Side-chain replacements in a minibinder against a Paenibacillus N-acetyltransferase

The site on this Paenibacillus N-acetyltransferase posed a mixed chemical problem. A loop bearing leucines lay beside strands rich in aspartate and glutamate, so a binder had to cover nonpolar surface among charged groups that are costly to strip of water.

Target sequence: MTIPPIASTEIFTVTALSPELAAMLCTWRYDPPFDFYNWSSWEVMLQLGIEFGDEYIRDKQYAAVLDQKGTFVGFAQFFPLLDVTRIGLGLRPDLCGNGLGLPMVKAIVSEALRRSPSDEIDLEVHVWNLRAIRTYEQADFIITDTYPKRTADGLVDVHCMTYTPQPPAEQLNESFNP

Starting minibinder, 72 residues: DIKKKAIRFARRGSITKKEFISLLKAAENPEEVKIVLKAALIIIGGNNDQKDLDEFWESYKKEDPEEFIKKL

The predicted pose of the binder on its target:
């Protein structure tokens, strides 16, 4: 008797963020209030060495999320914070609101664990972004802190949410099906 | 615990000079000092490079802690 596999990250692949994909990422534009996700132009990112405009940072910290057809659908950042991997992520603007957030978060968490299996995983989310908070809760994140964060437009309140998964052994326990 | 406090400041992305001095004075060994210094590097520069940490540590060792902090 086999236990059915638990659904995970198979619809998305996390892979290298090539310069070509980075340039495309810089063209993504979100409507307010999500326009804080907008990057500078690729030329500015390269010239000033900002984030993935720096080849070392791009290679070490950033990734592209592709669907099963190889279409560029999102990005991830894996920022190293003293035994914590802080993830950043975003879906392509035209794909938002279509139920793809949860499977993308799961794929990114799996990659974070592969890269740094001993790290805690956390993320930040604006306190007003209730939909994203619910998605992260469904992906086994819990709110562990709340604080102001400095941005280009001033201070905004964010939640820090920490990945707190169910132990894998409990997922093998078949007694819970009535 | 010094490591837990340093991680919390790094997560928040901010630490005051007073808080930083307090953590450095509370650190009881070189490993705790290095953790506090690494947190500061992350907060100030968004940087977790081991080479930059080693340079920061060598500078810290050469000076009175109070004088080192004044240069930040």
């Amino acid at each position: 008797m086999t236990i059915p596999p638990i659904a995970s990250t198979e619809i998305f692949t996390v892979t290298a963020l090539s310069p070509e994909l980075a340039a495309m990422l810089c063209t993504w534009r979100y409507d307010p209030p999500f326009d804080f996700y907008n990057w500078s132009s690729w030329e500015v990112m390269l010239q000033l060495g900002i984030e993935f405009g720096d080849e070392y940072i791009r290679d070490k910290q950033y990734a592209a999320v592709l669907d099963q057809k190889g279409t560029f659908v999102g990005f991830a950042q894996f920022f190293p914070l003293l035994d914590v991997t802080r993830i950043g992520l975003g879906l392509r603007p035209d794909l938002c609101g279509n139920g793809l957030g949860l499977p993308m978060v799961k794929a990114i968490v799996s990659e974070a664990l592969r890269r740094s299996p001993s790290d805690e995983i956390d993320l930040e989310v604006h306190v007003w972004n209730l939909r994203a908070i619910r998605t992260y809760e469904q992906a086994d994140f819990i709110i562990t802190d709340t604080y102001p964060k400095r941005t280009a437009d001033g201070l905004v309140d964010v939640h820090c949410m920490t990945y707190t998964p169910q132990p894998p052994a409990e997922q093998l326990n078949e007694s819970f099906n009535p | 615990d010094i490591k837990k406090k340093a991680i919390r400041f790094a997560r928040r992305g901010s630490i005051t000079k007073k808080e930083f001095i307090s953590l450095l004075k509370a650190a009881e060994n070189p490993e705790e000092v290095k953790i506090v210094l690494k947190a500061a590097l992350i907060i100030i520069g968004g940087n977790n490079d081991q080479k930059d940490l080693d340079e920061f540590w060598e500078s810290y060792k050469k000076e009175d802690p109070e004088e080192f902090i004044k240069k930040l």

All structures and changes in binding described here came from computational prediction, and none was measured experimentally.

In the starting model, the binder's first helix ran along the site. Its K3 paired with target D83, I7 lay against target L82, R11 formed salt bridges with target E120 and D122, and R12 paired with target D145. From the third helix, K38 met target L82 and I42 covered target F79, L81 and L82, while N48 in the following loop hydrogen-bonded to the backbone of target P80. Each variant was made from, and compared with, the best design so far, called the parent.

1. The replacement A10Q, in the binder's first helix, ranked far lower than the parent. Alanine had only grazed target L81 and L82, and with glutamine the binder could not be placed reliably. A longer, polar side chain probably fitted poorly so close to the leucines. The starting design remained the parent.

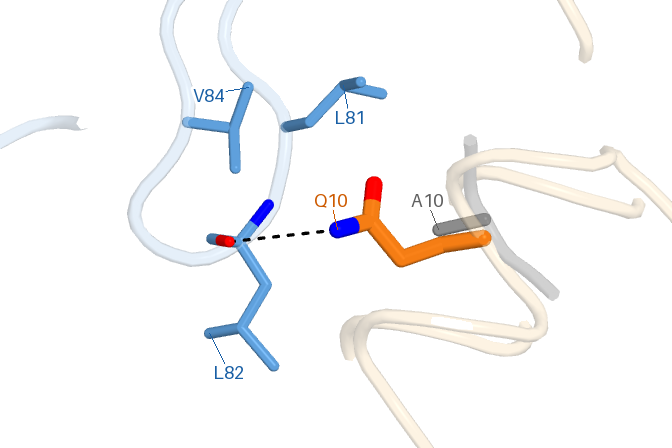
Binder replacement A10Q beside target L81, L82 and V84, with the old side chain in gray, the new one in orange and target residues in blue. Each close-up shows one of several predicted models, with close polar atoms joined by dashes; the text follows the consensus of the predictions, so the two can differ.

2. R11E, a charge reversal in the first helix, was predicted to impair binding severely. Besides pairing with target E120 and D122, the arginine had rested on target V84 and hydrogen-bonded through its backbone to target R86 and Y147. The variant gave no dependable complex. Glutamate presumably turned attraction to the acidic residues into repulsion, outweighing any relief from removing a positive charge near target R86.

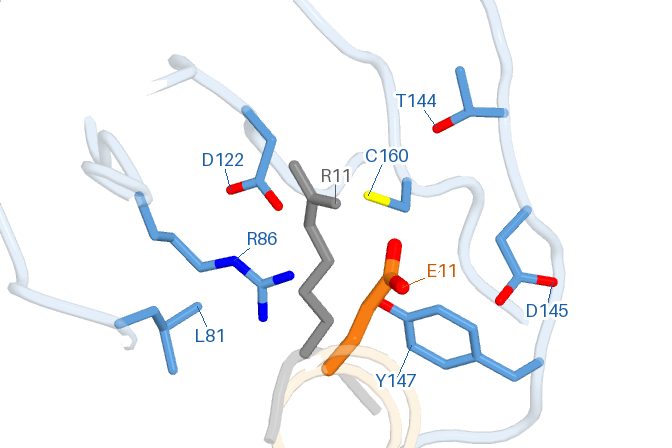
Binder replacement R11E among target residues including R86, D122 and Y147.

3. R12P in the first helix and A39V in the third were together computed to be strongly unfavorable. R12 had paired with target D145, leaned on target Y147 and made a backbone hydrogen bond to target K149, whereas A39 had scarcely reached target L82. The variant's position was uncertain. Proline may have distorted the end of the helix, although its effect could not be separated from that of the valine.

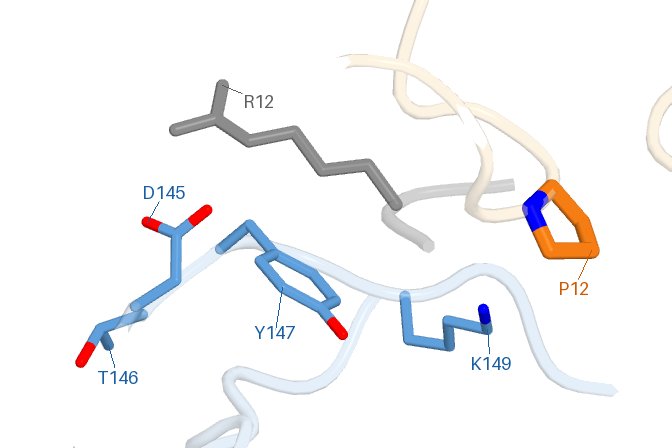
Binder replacement R12P near target D145, T146, Y147 and K149.

4. The variant combining A10F with G13D, in the loop after the first helix, underperformed badly in silico. Both original residues were small and made only glancing contact, A10 with target L81 and L82 and G13 with target K149. No trustworthy binding arrangement emerged. Crowding by the phenyl ring and loss of glycine's backbone freedom were both plausible causes.

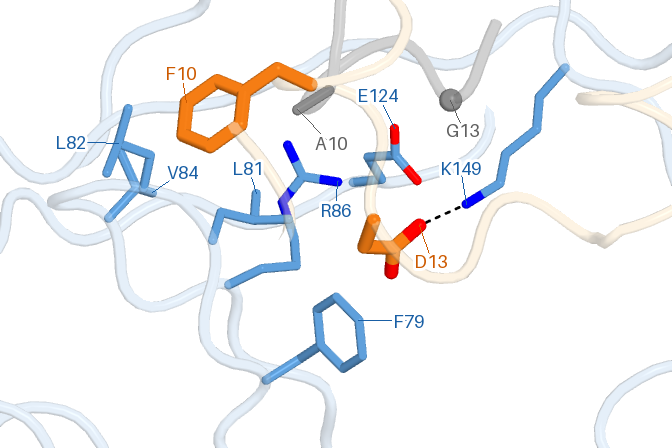
Binder replacements A10F and G13D with target residues including L81, L82 and K149.

5. A10R on its own was predicted to bind much worse. The light contact of alanine with target L81 and L82 again gave way to an unresolved complex. Taken with the glutamine and phenylalanine variants, this suggested that binder position 10 had little spare room, whatever the chemistry of the incoming group.

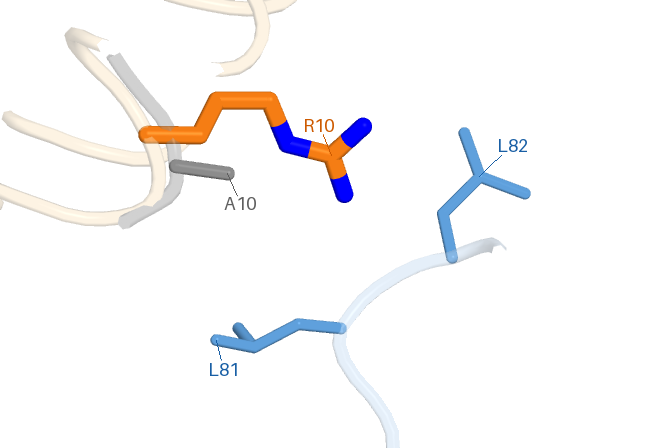
Binder replacement A10R next to target L81 and L82.

6. R12I, in the first helix, ranked about level with the parent. Isoleucine gave up the salt bridge to target D145 but preserved the packing against target Y147 and the backbone hydrogen bond to target K149. The charge at this position therefore appeared dispensable, perhaps because a hydrocarbon side chain could cover the tyrosine ring as arginine's stem had. The replacement was not carried forward.

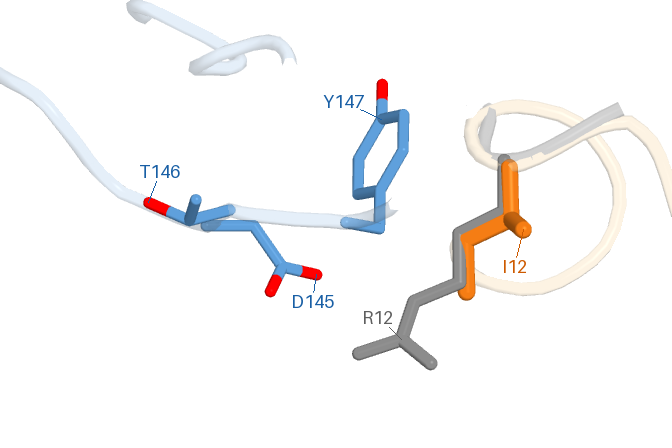
Binder replacement R12I beside target D145, T146 and Y147.

7. I15M, in the loop following the first helix, was predicted to improve binding. Neither isoleucine nor methionine made a persistent contact with the target, but binder A10 and R11 both gained packing against target L81. The flexible, unbranched methionine may have let the first helix settle differently, though no direct contact explained the result. This variant became the parent.

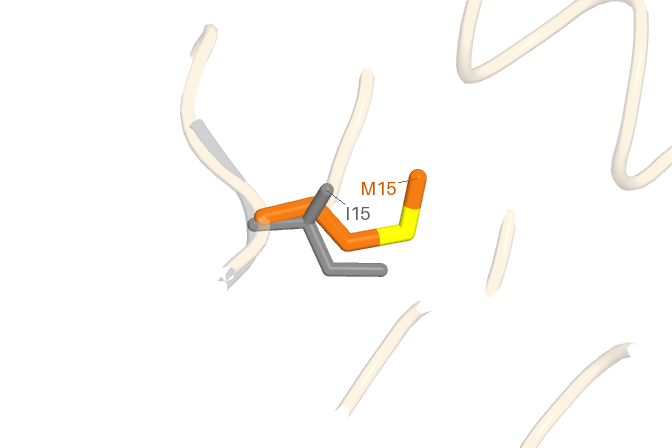
Binder replacement I15M, with no target residue close enough to be drawn.

8. K3R and R11L, both in the first helix, together ranked far lower. In the parent, K3 had paired with target D83, and R11 had lain across target L81 and V84 while pairing with target E120 and D122. The variant could not be positioned with any certainty. K3R conserved its charge whereas R11L removed one, making leucine the likelier cause, although this pair alone could not establish that.

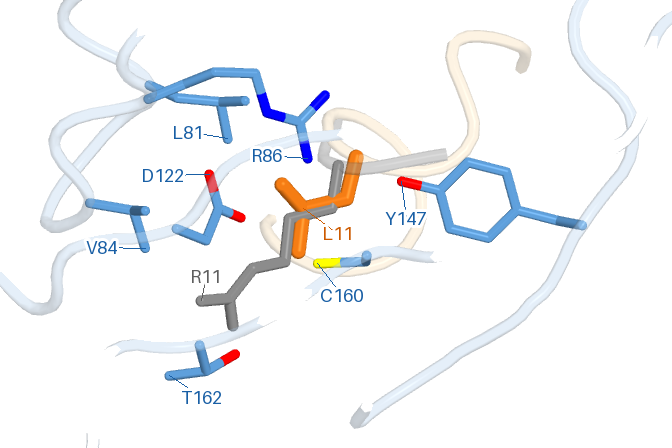
Binder replacement R11L among target residues including L81, V84 and D122.

9. A10M in the first helix, combined with I42W in the third, was computed to be highly unfavorable. Methionine lay against target L81 and also L82, while tryptophan retained target F79 and L81 but lost L82. Binder I7 gained contact with target V84, and binder N47 with target E51 and F79. However, the hydrogen bonds from R11 to target R86 and from N48 to target P80 disappeared, as did the salt bridge from R12 to target D145. The added bulk seemed to have shifted the binder at the expense of its polar contacts.

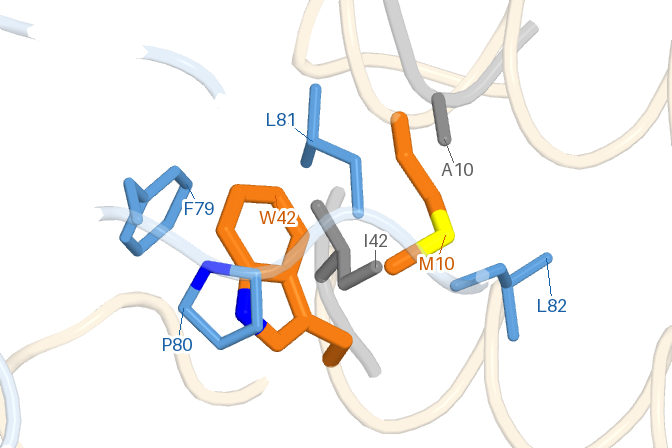
Binder replacements I42W and A10M beside target F79, P80, L81 and L82.

10. A variant carrying I7V and R11V in the first helix, I35R in the third and N47S in the next loop was predicted to bind far worse. I7 had rested on target L82, I35 had just brushed it, and N47 had lain against target I57. No credible complex remained for comparison. Valine could not reproduce the salt bridges of R11, a likely contribution, but the other replacements may also have mattered.

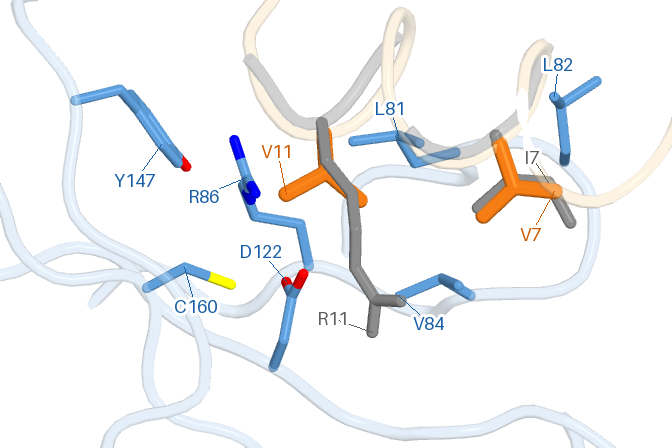
Binder replacements R11V and I7V with target residues including L82, V84 and D122.

11. A variant carrying K3R in the first helix, I35A in the third, and N48P and D49T in the next loop outperformed the parent in silico. R3 kept the salt bridge to target D83 without lysine's packing, and A35 still only skimmed target L82. P48 gave up the contacts with target P80, while T49 settled against target I57, in place of aspartate's faint contact with target Y56. Elsewhere, binder K38 gained a hydrogen bond to the backbone of target P80, and N47 gained one to target E51. Binder I7 reached target D83, and I42 left target L82. A reshaped loop may have favored the new bonds, but no single replacement could be credited. All four passed into the new parent.

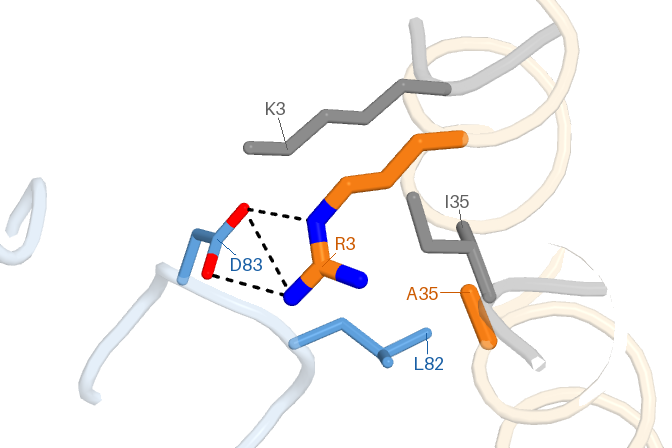
Binder replacements K3R and I35A near target L82 and D83.

12. I7W and R11Q in the first helix, with K38L in the third and N47I in the adjoining loop, were predicted to impair binding greatly. The parent's I7 had touched target L82 and D83, K38 had bonded to the backbone of target P80, and N47 had bonded to target E51 and Q61. The variant had no well-defined binding mode. Glutamine lacked the charge of R11, and leucine and isoleucine lacked side-chain hydrogen-bond donors, so several polar interactions were probably lost together.

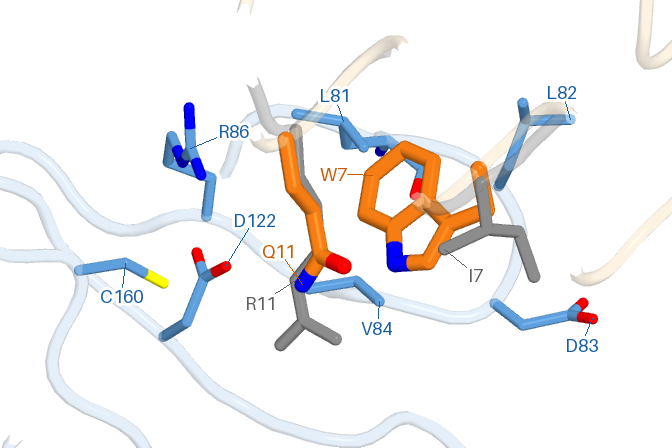
Binder replacements R11Q and I7W with target residues including L82, D83 and D122.

13. R11L, this time alone, ranked far below the parent. Arginine had combined packing against target L81 and V84 with salt bridges to target E120 and D122, and with leucine no reliable placement was found. Nonpolar contact alone was apparently insufficient here. Because the parent already contained R3, this result also pointed to R11L as sufficient to explain variant 8.

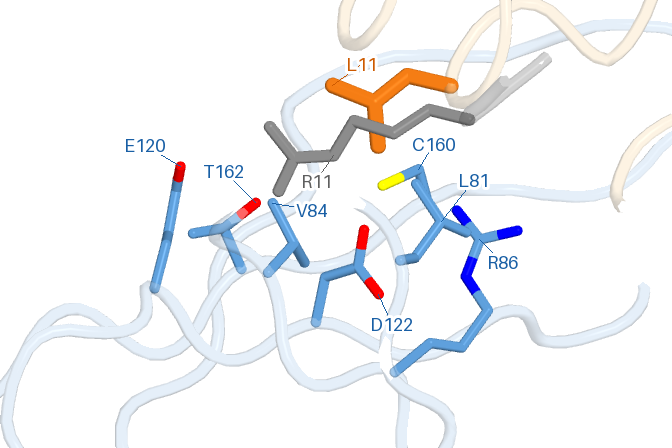
Binder replacement R11L near target residues including L81, V84, E120 and D122.

14. A6V and I7Y in the first helix, K38V in the third and N47I in the loop together underperformed by a wide margin in silico. A6 had been at the fringe of target L82, which I7 and K38 both contacted. The complex was poorly determined even though R11 was retained. Loss of the K38 and N47 hydrogen bonds was one possible reason, and crowding around target L82 was another.

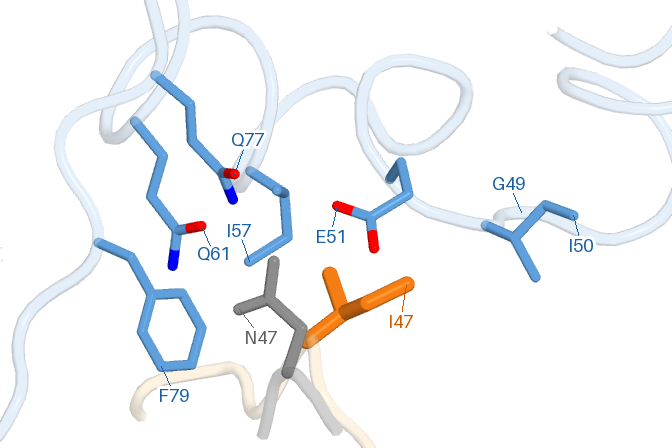
Binder replacement N47I among target residues including E51, I57, Q61 and F79.

15. With I7R and R8K, neighbors in the first helix, the design was predicted to bind better. R7 maintained contact with target L82, added target V84 and formed a salt bridge with target D83. Position 8 had no lasting target contact before or after, and binder R11 stopped packing against target D122 while keeping that salt bridge. Arginine plausibly suited position 7 because its hydrocarbon stem could cover nonpolar residues while its tip reached the acid, although it was not tested apart from R8K. Both replacements were carried forward.

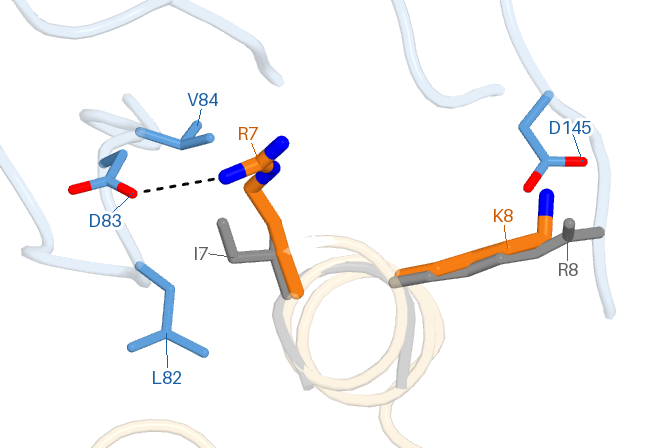
Binder replacements I7R and R8K with target L82, D83, V84 and D145.

16. Q50E in the fourth helix and E63K in a later loop were computed to be roughly neutral. Q50 had only marginal contact with target Y56, which glutamate did not sustain, and position 63 had no stable target contact in either form. Binder T49 gained packing against target Y56 without evident benefit. These charges probably lay too far from the main interface to matter, and the parent was kept.

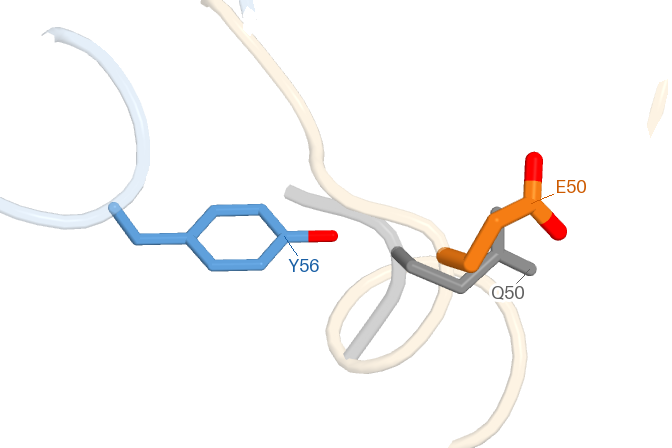
Binder replacement Q50E near target Y56.

17. P30E, at the start of the third helix, left predicted binding essentially unchanged. Neither proline nor glutamate engaged the target consistently, which probably explained the tolerance. Binder T49 again picked up target Y56, and the replacement was not retained.

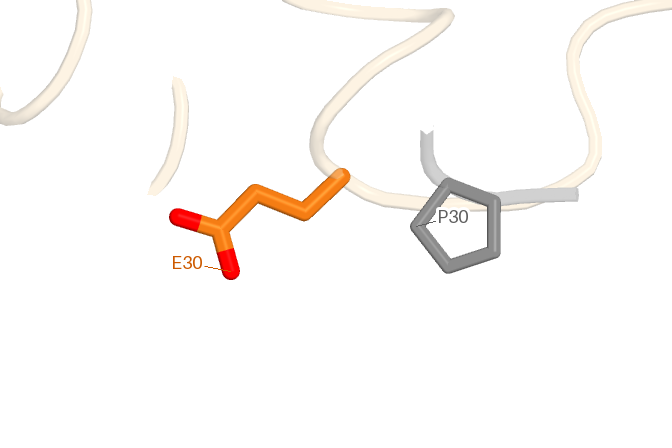
Binder replacement P30E, with no target residue near enough to be shown.

The best design overall was variant 15, which carried K3R, I7R, R8K, I15M, I35A, N48P and D49T. It ranked far higher than the starting design, and its interface was predicted with confidence.

Final sequence: DIRKKARKFARRGSMTKKEFISLLKAAENPEEVKAVLKAALIIIGGNPTQKDLDEFWESYKKEDPEEFIKKL

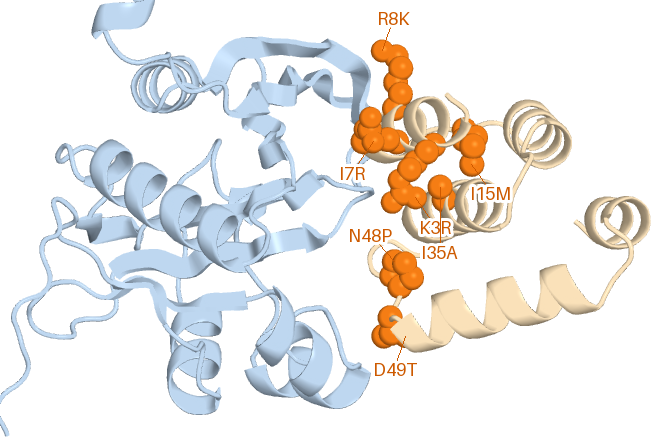
The whole final complex, with the target in pale blue, the binder in pale orange and side chains that differ from the start as orange spheres.

Overall, the predictions favored a first helix presenting long, positively charged side chains to the target's acids. The clearest case was binder R11, which lay across target L81 and V84 and paired with target E120 and D122. Binder R3 and R7 both paired with target D83, with R7 also covering target L82 and V84. Binder position 12 accepted either arginine or isoleucine against target Y147. The favored design also placed nonpolar I42 on target F79 and L81, flanked by hydrogen-bond donors: K38 for the backbone of target P80 and L81, and N47 for target E51 and Q61. Support for those three binder positions was less direct, since they were changed only in combinations. Away from the contact surface, methionine was preferred to isoleucine at binder position 15.

The predictions argued most consistently against replacing binder R11 or enlarging binder A10. They also disfavored combinations that put proline at binder position 12, aromatic bulk at 7 or 42, or purely nonpolar side chains at 38 and 47. The preferred surface stayed small where it approached the target's leucines closely and offered charged or polar tips where acids and backbone groups were within reach.